Substitutions in a minibinder directed at a Chloroflexota four-helix bundle protein

Target, a four-helix bundle protein from Chloroflexota (possibly a single domain of it): MAIGLEDLKVLKTAETICDSIYKKAEKWDEFAKDVVGRQIARSADSIGANIAESFGRFNFGEKLQFLYYSRGSLFETKYWLNRVRERGLMKADEVQGYALNLTSLARQLNAFASGLRTVRSEHPKNKPSAVREAAPEYIAANLDEIPDPLFSEDDINSLNR

Starting design, a 93-residue minibinder: QEEDEEDEEDEEDDSENEEEFRKASQKFWIKAFNLVNSDDDNTEEDIKELKRFYKRVMELLDDDNEEERYDIKRFYEQVMKIIEEKRKEKEEQ

In silico complex, binder last:
Amino acid sequence: MAIGLEDLKVLKTAETICDSIYKKAEKWDEFAKDVVGRQIARSADSIGANIAESFGRFNFGEKLQFLYYSRGSLFETKYWLNRVRERGLMKADEVQGYALNLTSLARQLNAFASGLRTVRSEHPKNKPSAVREAAPEYIAANLDEIPDPLFSEDDINSLNR
Amino acid sequence: QEEDEEDEEDEEDDSENEEEFRKASQKFWIKAFNLVNSDDDNTEEDIKELKRFYKRVMELLDDDNEEERYDIKRFYEQVMKIIEEKRKEKEEQ
Repeated sequence: MAIGLEDLKVLKTAETICDSIYKKAEKWDEFAKDVVGRQIARSADSIGANIAESFGRFNFGEKLQFLYYSRGSLFETKYWLNRVRERGLMKADEVQGYALNLTSLARQLNAFASGLRTVRSEHPKNKPSAVREAAPEYIAANLDEIPDPLFSEDDINSLNR
Repeated sequence: QEEDEEDEEDEEDDSENEEEFRKASQKFWIKAFNLVNSDDDNTEEDIKELKRFYKRVMELLDDDNEEERYDIKRFYEQVMKIIEEKRKEKEEQ
């Protein structure tokens, strides 16, 4: 009936991942929690927080920027998962399960970001024009910072490993 | 306590219209994203809802929102194209 953030499937996926990681990390000894747990819990929480922020923004450029931030958090979470595996804080199959979930999440974010980027790049205001006033460097920098697609095939394959 | 100028800016009306637009836009974006990323069959009811939310967003945009109209219309067209392509792929399998 009412549609809100709780109905956003990609956000539910992100929440499941970060809550599961949190529950694992809170069982580690105090040194592991302080050195690794804080980092991975924060980066995992940020994946969903940035998705929610994107959906709360009206402007297409702002939406894309927060999806970009979510991408950064996703890669950081994968970095820490690899450290967690190498340091024996999780079993390899547990880490692989998170990697598969992050891969699925990345594919969902790609589909959304691709649509937003295409529309934004094709908008008459953002296209080069002979009559356009001196273009702010701000606009050009925003387009160059967001990949198209948000995750490359190499990115996707690396998340599975 | 009191606004010094009643004509300065009609913030209450602008805030109320912005809030309704924000809510309507959020419904549209969430529905569009879920449909684009769904591997399940998209029902006719889901697509009908997306169209209804799109129309609502377009109703709330006034004539001075030309950039927003263009962006939202183009995005809606992209979503409908993706949905159609997914249906064709399933029919071929």

The site on the target centered on a nonpolar surface formed by Phe55, Phe60, Phe112, Leu116 and Val119, with Phe58 in an adjoining loop. It was flanked by the N-terminal segment from Ile3 to Val10 and by Glu122 and His123. In the starting design, binder helix 1 laid Trp29 and Phe33 on this surface and Ile30 against the N-terminal segment, while helix 3 contributed Tyr70, Asp71, Arg74 and Phe75. All structures and changes in binding were computed, and none was checked by measurement. Each round was built on, and compared with, the best design to that point, termed the incumbent.

In round 1, D71F left predicted binding about the same. Binder Asp71, in helix 3, had lain against target Phe60 and Val119 and hydrogen-bonded to His123. Phenylalanine stayed against all three and reached Arg120, but gave up the hydrogen bond, and binder Tyr70 lost contact with target Pro124. The gains and losses may have canceled, and the starting design was retained.

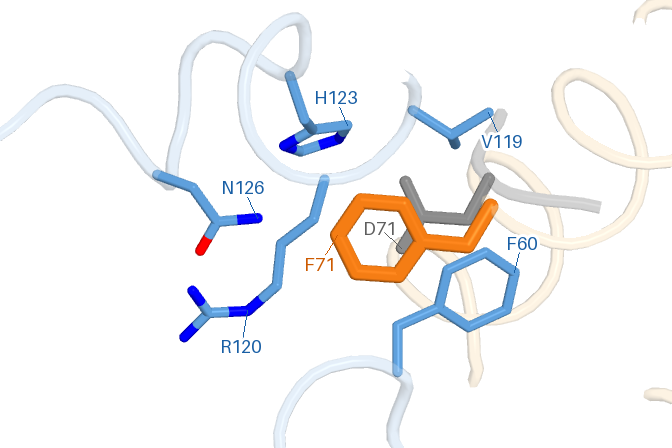
D71F near target Phe60, Val119, Arg120 and His123, with the old side chain in gray, the new one in orange and target residues in blue. Each close-up shows one of several predicted models, with close polar atoms joined by dashes; the text goes by what most predictions agree on, which may be fewer bonds.

Round 2 tested I30Y, which was predicted to impair binding. Binder Ile30 had nestled among target Ile3, Gly4, Asp7, Leu8 and Phe55. The variant could not be placed reliably on the target, so its contacts were unknown, but a long aromatic side chain may not have fitted this niche. It was discarded.

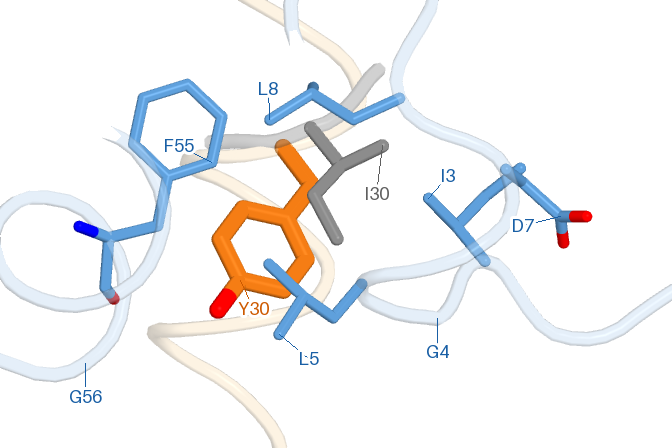
I30Y beside target Ile3, Gly4, Leu5, Asp7, Leu8 and Phe55.

R74E, in round 3, was computed to be roughly neutral. Binder Arg74 had rested on target Val119 and formed a salt bridge with Glu122. Glutamate kept the Val119 contact but brought like charges together. Tolerance of this reversal suggested that the salt bridge contributed little, although a new contact between binder Ile72 and target Phe60 may have compensated. Arginine stayed.

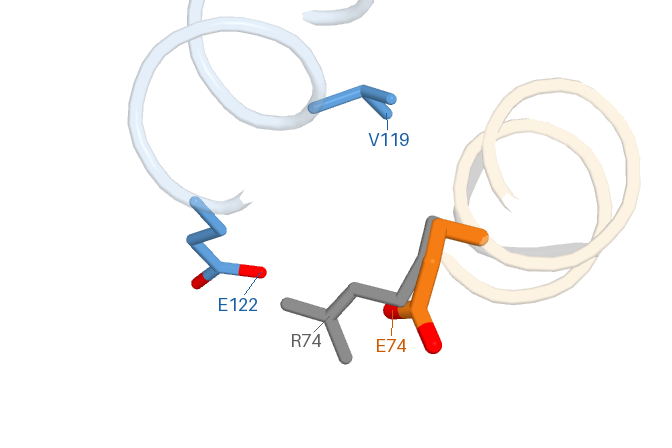
R74E with target Val119 and Glu122.

In round 4, Y70N made no appreciable difference to predicted binding. The binder's tyrosine had leaned on target His123 and Pro124, whereas the shorter asparagine made no persistent contact. Small gains and losses occurred elsewhere, around target Phe58, Phe60 and Val119. The tyrosine thus seemed to add little, and the incumbent stood.

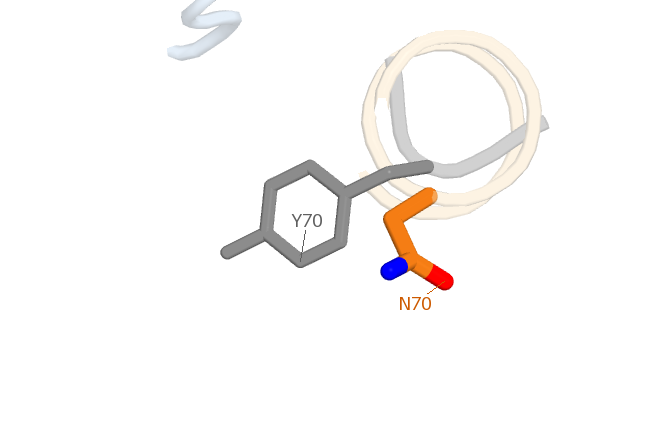
Y70N, with the earlier binder superimposed on the new pose and no target residue near enough to be drawn.

Round 5 introduced F75L, and the variant was a comparable predicted binder. Binder Phe75 had covered target Phe60, Phe112, Gly115, Leu116 and Val119, while leucine only grazed Phe60 and Val119. The contacts did not explain why so much packing could be lost at no evident cost. Phenylalanine was kept.

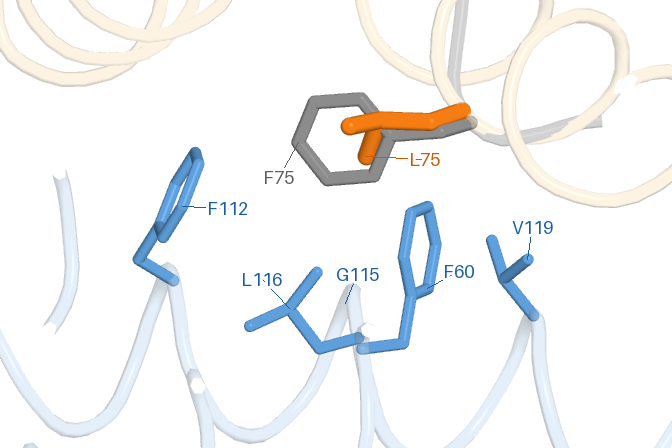
F75L facing target Phe60, Phe112, Gly115, Leu116 and Val119.

I30L, in round 6, gave a poorer predicted binder and was rejected. The contacts of binder Ile30 with the target's N-terminal segment gave way to an uncertain binding mode. Because leucine matches isoleucine in size and hydrophobicity, bulk alone could not account for the results at this position. The niche probably favored the particular shape of isoleucine, which branches next to the backbone.

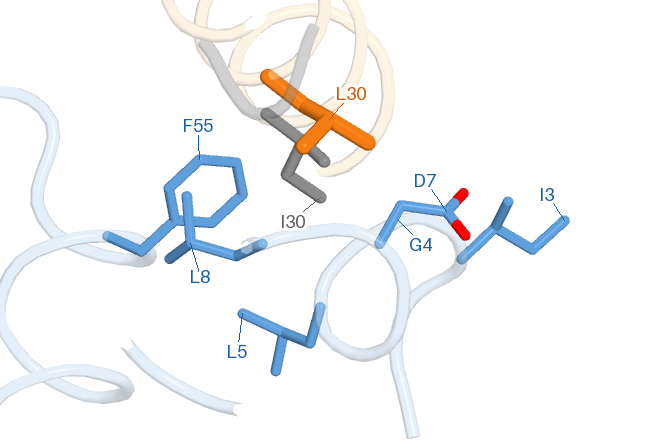
I30L among target Ile3, Gly4, Leu5, Asp7, Leu8 and Phe55.

In round 7, N37Q had little effect on predicted binding. Binder Asn37, in helix 1, had touched target Gln108 and hydrogen-bonded to its backbone. The longer glutamine hydrogen-bonded to Gln108 and to the backbone of Val10, and lay against both residues. Rearranging polar contacts apparently brought no net benefit, perhaps because such bonds largely replace those made with water. The substitution was not adopted.

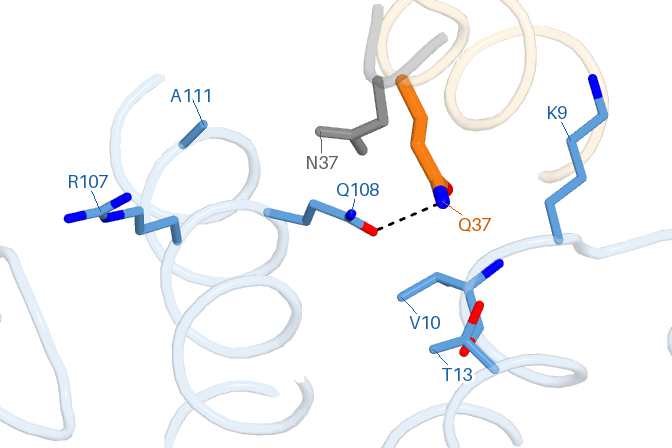
N37Q near target Lys9, Val10, Gln108 and Ala111.

Round 8 tested Y70W, which was predicted to improve binding. Tryptophan preserved the tyrosine's contacts with target His123 and Pro124 and extended to Val119 and Glu122. Target Phe58 also gained binder Arg22 and Ser25 as neighbors while losing Glu68. Since asparagine had been neutral here, the likely reading was that the larger indole covered surface that neither smaller residue could use. This variant became the incumbent.

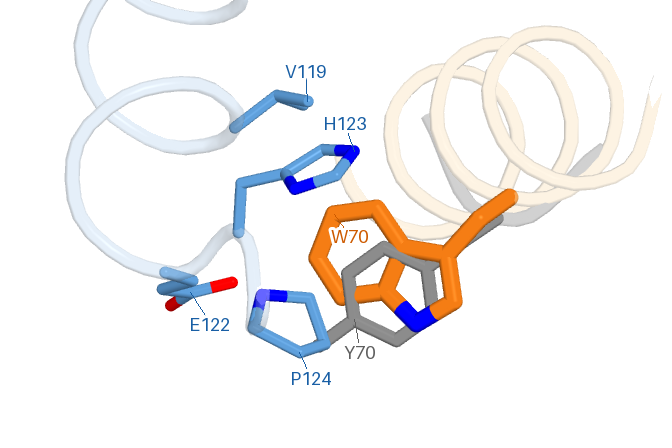
Y70W alongside target Val119, Glu122, His123 and Pro124.

K27Y, in round 9, was computed to leave binding essentially unchanged. Binder Lys27 had touched target Ile3; tyrosine did the same and added a hydrogen bond to its backbone, while binder Gln26 met target Leu5. Contacts with a probably mobile chain end may have been worth little, and the lysine remained.

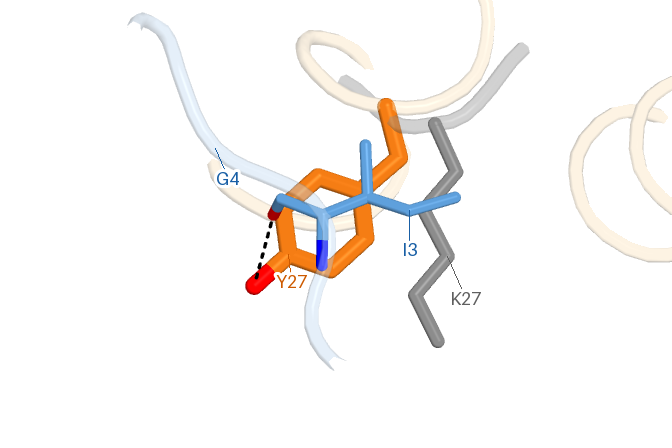
K27Y next to target Ile3 and Gly4.

Round 10 combined E18R, R22Y and D71L, which together were predicted to stabilize the complex. Binder position 18 made no lasting target contact before or after. Tyr22 took over the arginine's place against target Phe58, where aromatic rings could pair. Leu71 gave up the aspartate's hydrogen bond to His123 but lay against Phe60, Val119, Arg120 and His123, removing a charge from a largely nonpolar patch. No substitution could be credited individually, and the neutral D71F result argued against hydrophobicity at position 71 being sufficient. All three were carried forward.

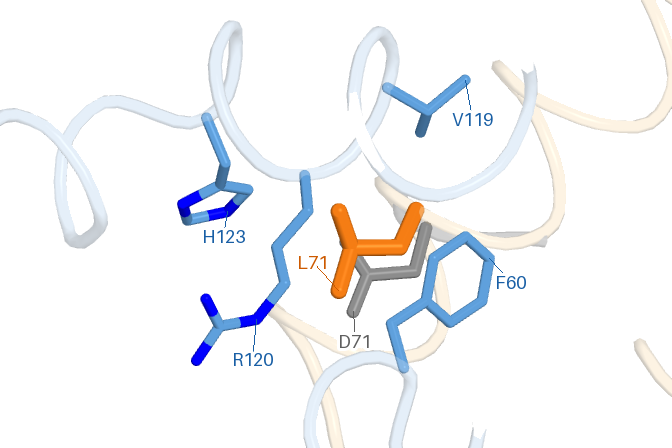
D71L with target Phe60, Val119, Arg120 and His123.

In round 11, F33H produced a better predicted binder. Binder Phe33 had contacted target Leu8, Val10, Phe55, Gln108 and Phe112, and the smaller, more polar histidine retained only Val10, Phe55 and Phe112. Elsewhere, binder Leu61 and Ile72 reached target Phe58, while Ile30 left Phe55. The local contacts did not account for the gain, though a smaller ring may have let the binder settle differently. His33 entered the incumbent.

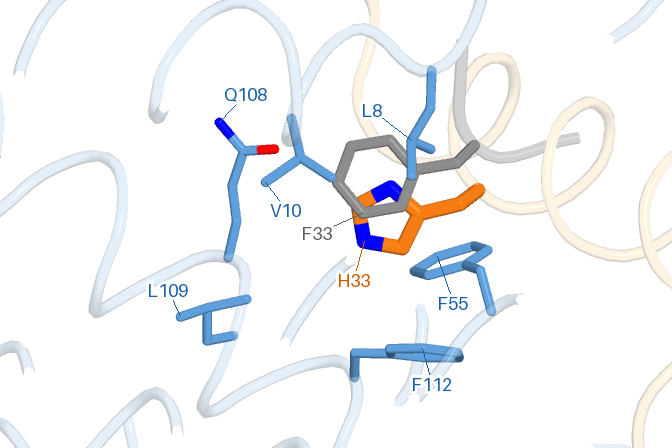
F33H among target Leu8, Val10, Phe55, Gln108 and Phe112.

S38D, in round 12, neither improved nor impaired predicted binding noticeably. Binder Ser38, in the loop after helix 1, had only brushed target Lys9. Aspartate formed a salt bridge with it, while binder Glu68 lost a hydrogen bond to target Asn59. As at position 74, a charge pair at the rim seemed to count for little. Serine was retained.

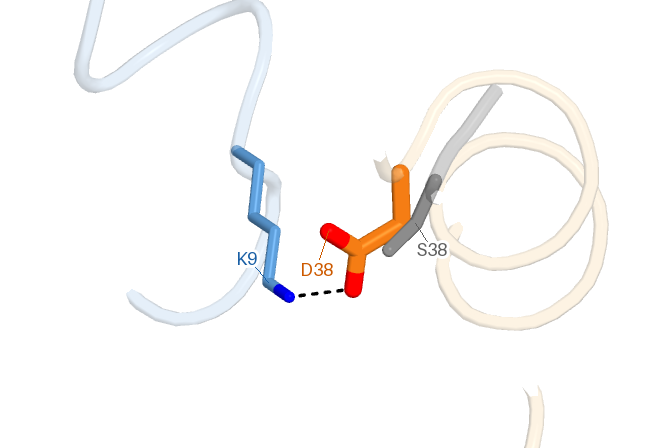
S38D beside target Lys9.

Round 13 brought together W29M, H33F and R74S, a combination computed to be unfavorable. Binder Trp29 had spanned target Phe55, Phe60, Lys63, Phe112 and Leu116, and methionine fell short of the last two. Phe33 regained Leu8 and Gln108, and Ser74 kept Val119 but lost the salt bridge to Glu122. Reduced coverage of the nonpolar center was a plausible cause, but so was undoing the favorable F33H substitution, and the effects could not be separated. None of the three was kept.

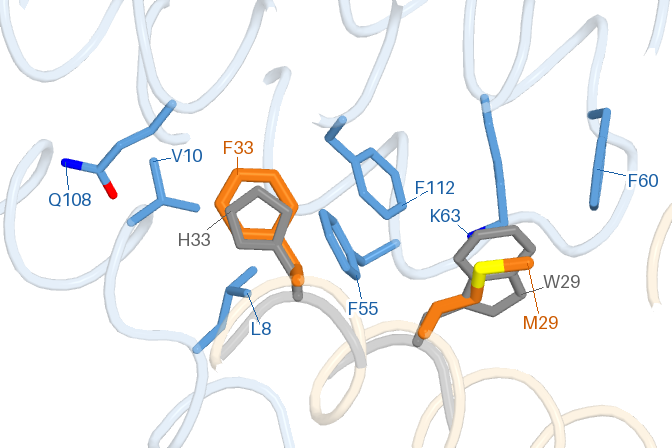
H33F and W29M with target Leu8, Val10, Phe55, Phe60, Lys63 and Phe112.

In round 14, I30F was predicted to destabilize the complex severely. Binder Ile30 had by then been enclosed by target Ile3, Gly4, Leu5, Asp7 and Leu8, and with phenylalanine no dependable arrangement of the two chains emerged. The tyrosine's hydroxyl was therefore unlikely to have been the main problem in round 2. All three replacements were consistent with a niche selective for shape, and isoleucine stayed.

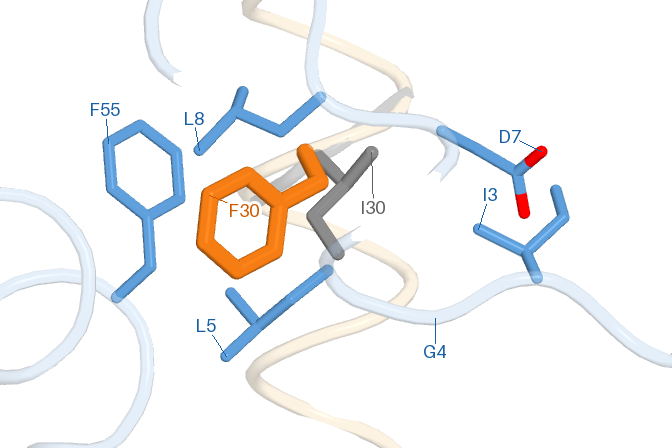
I30F superimposed on the earlier design's pose, near target Ile3, Gly4, Leu5, Asp7, Leu8 and Phe55.

Q26N, in round 15, was predicted to impair binding. Binder Gln26, in helix 1, had rested against target Leu5. Asparagine, shorter by a methylene group, lost that contact and only skimmed Phe55 and Gly56. With the amide unchanged, reach appeared to be what mattered, and glutamine was kept.

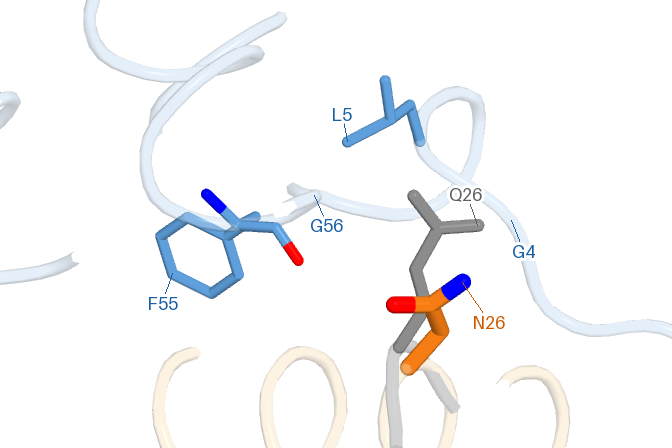
Q26N near target Gly4, Leu5, Phe55 and Gly56.

Round 16 tested N37F, which was computed to be favorable. In the incumbent, binder Asn37 had merely touched target Gln108. Phenylalanine lay instead against Ala111 and Phe112, and binder Asp40 gained a salt bridge to target Lys9. Given the neutral result with glutamine, extending the nonpolar interface seemed more useful here than adding hydrogen bonds. The substitution was accepted.

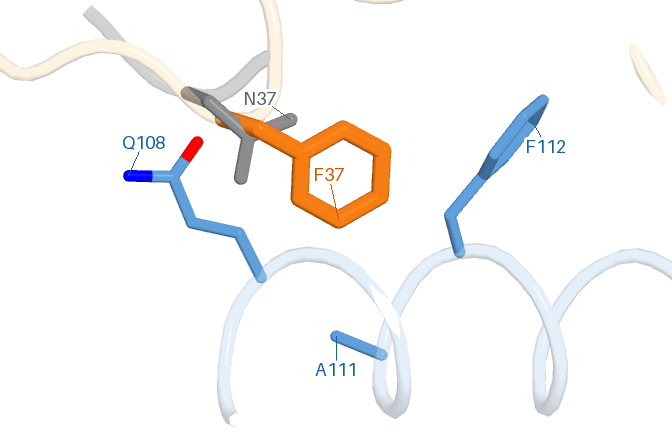
N37F facing target Gln108, Ala111 and Phe112.

The best design overall carried E18R, R22Y, F33H, N37F, Y70W and D71L. It was a far better predicted binder than the starting design, and its interface was modeled with confidence.

Final design: QEEDEEDEEDEEDDSENREEFYKASQKFWIKAHNLVFSDDDNTEEDIKELKRFYKRVMELLDDDNEEERWLIKRFYEQVMKIIEEKRKEKEEQ

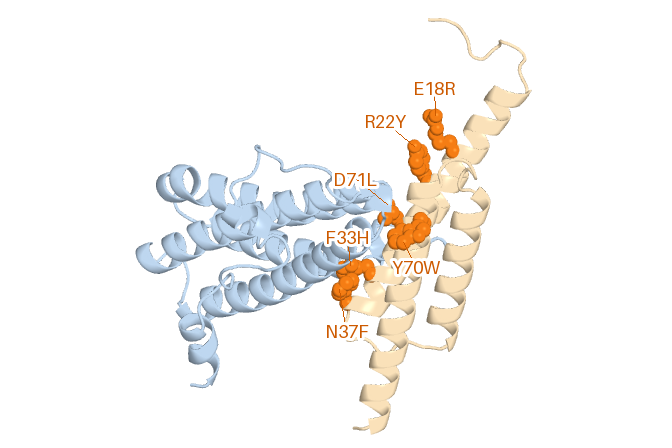
The whole final complex, with the target in pale blue, the binder in pale orange and side chains that differ from the starting design as orange spheres.

For this target, the predictions favored broad nonpolar coverage with closely fitted side chains. Binder Ile30 against the target's N-terminal segment was the clearest requirement, and Gln26 appeared to need its length. Trp29 and Phe75 covered the center around target Phe60, Phe112 and Leu116, although the former was never tested alone and the latter tolerated leucine. Binder position 33 favored histidine over phenylalanine, position 37 a phenyl ring against target Ala111 and Phe112, and position 70 tryptophan beside target Glu122 and His123. Binder Tyr22 on target Phe58 and Leu71 on Phe60 and Val119 were supported only as a group with Arg18. Added hydrogen bonds and salt bridges at the rim brought no clear predicted gain on their own. The changes to avoid were leucine or aromatic residues at binder position 30, shortening Gln26, and the combination of W29M, H33F and R74S.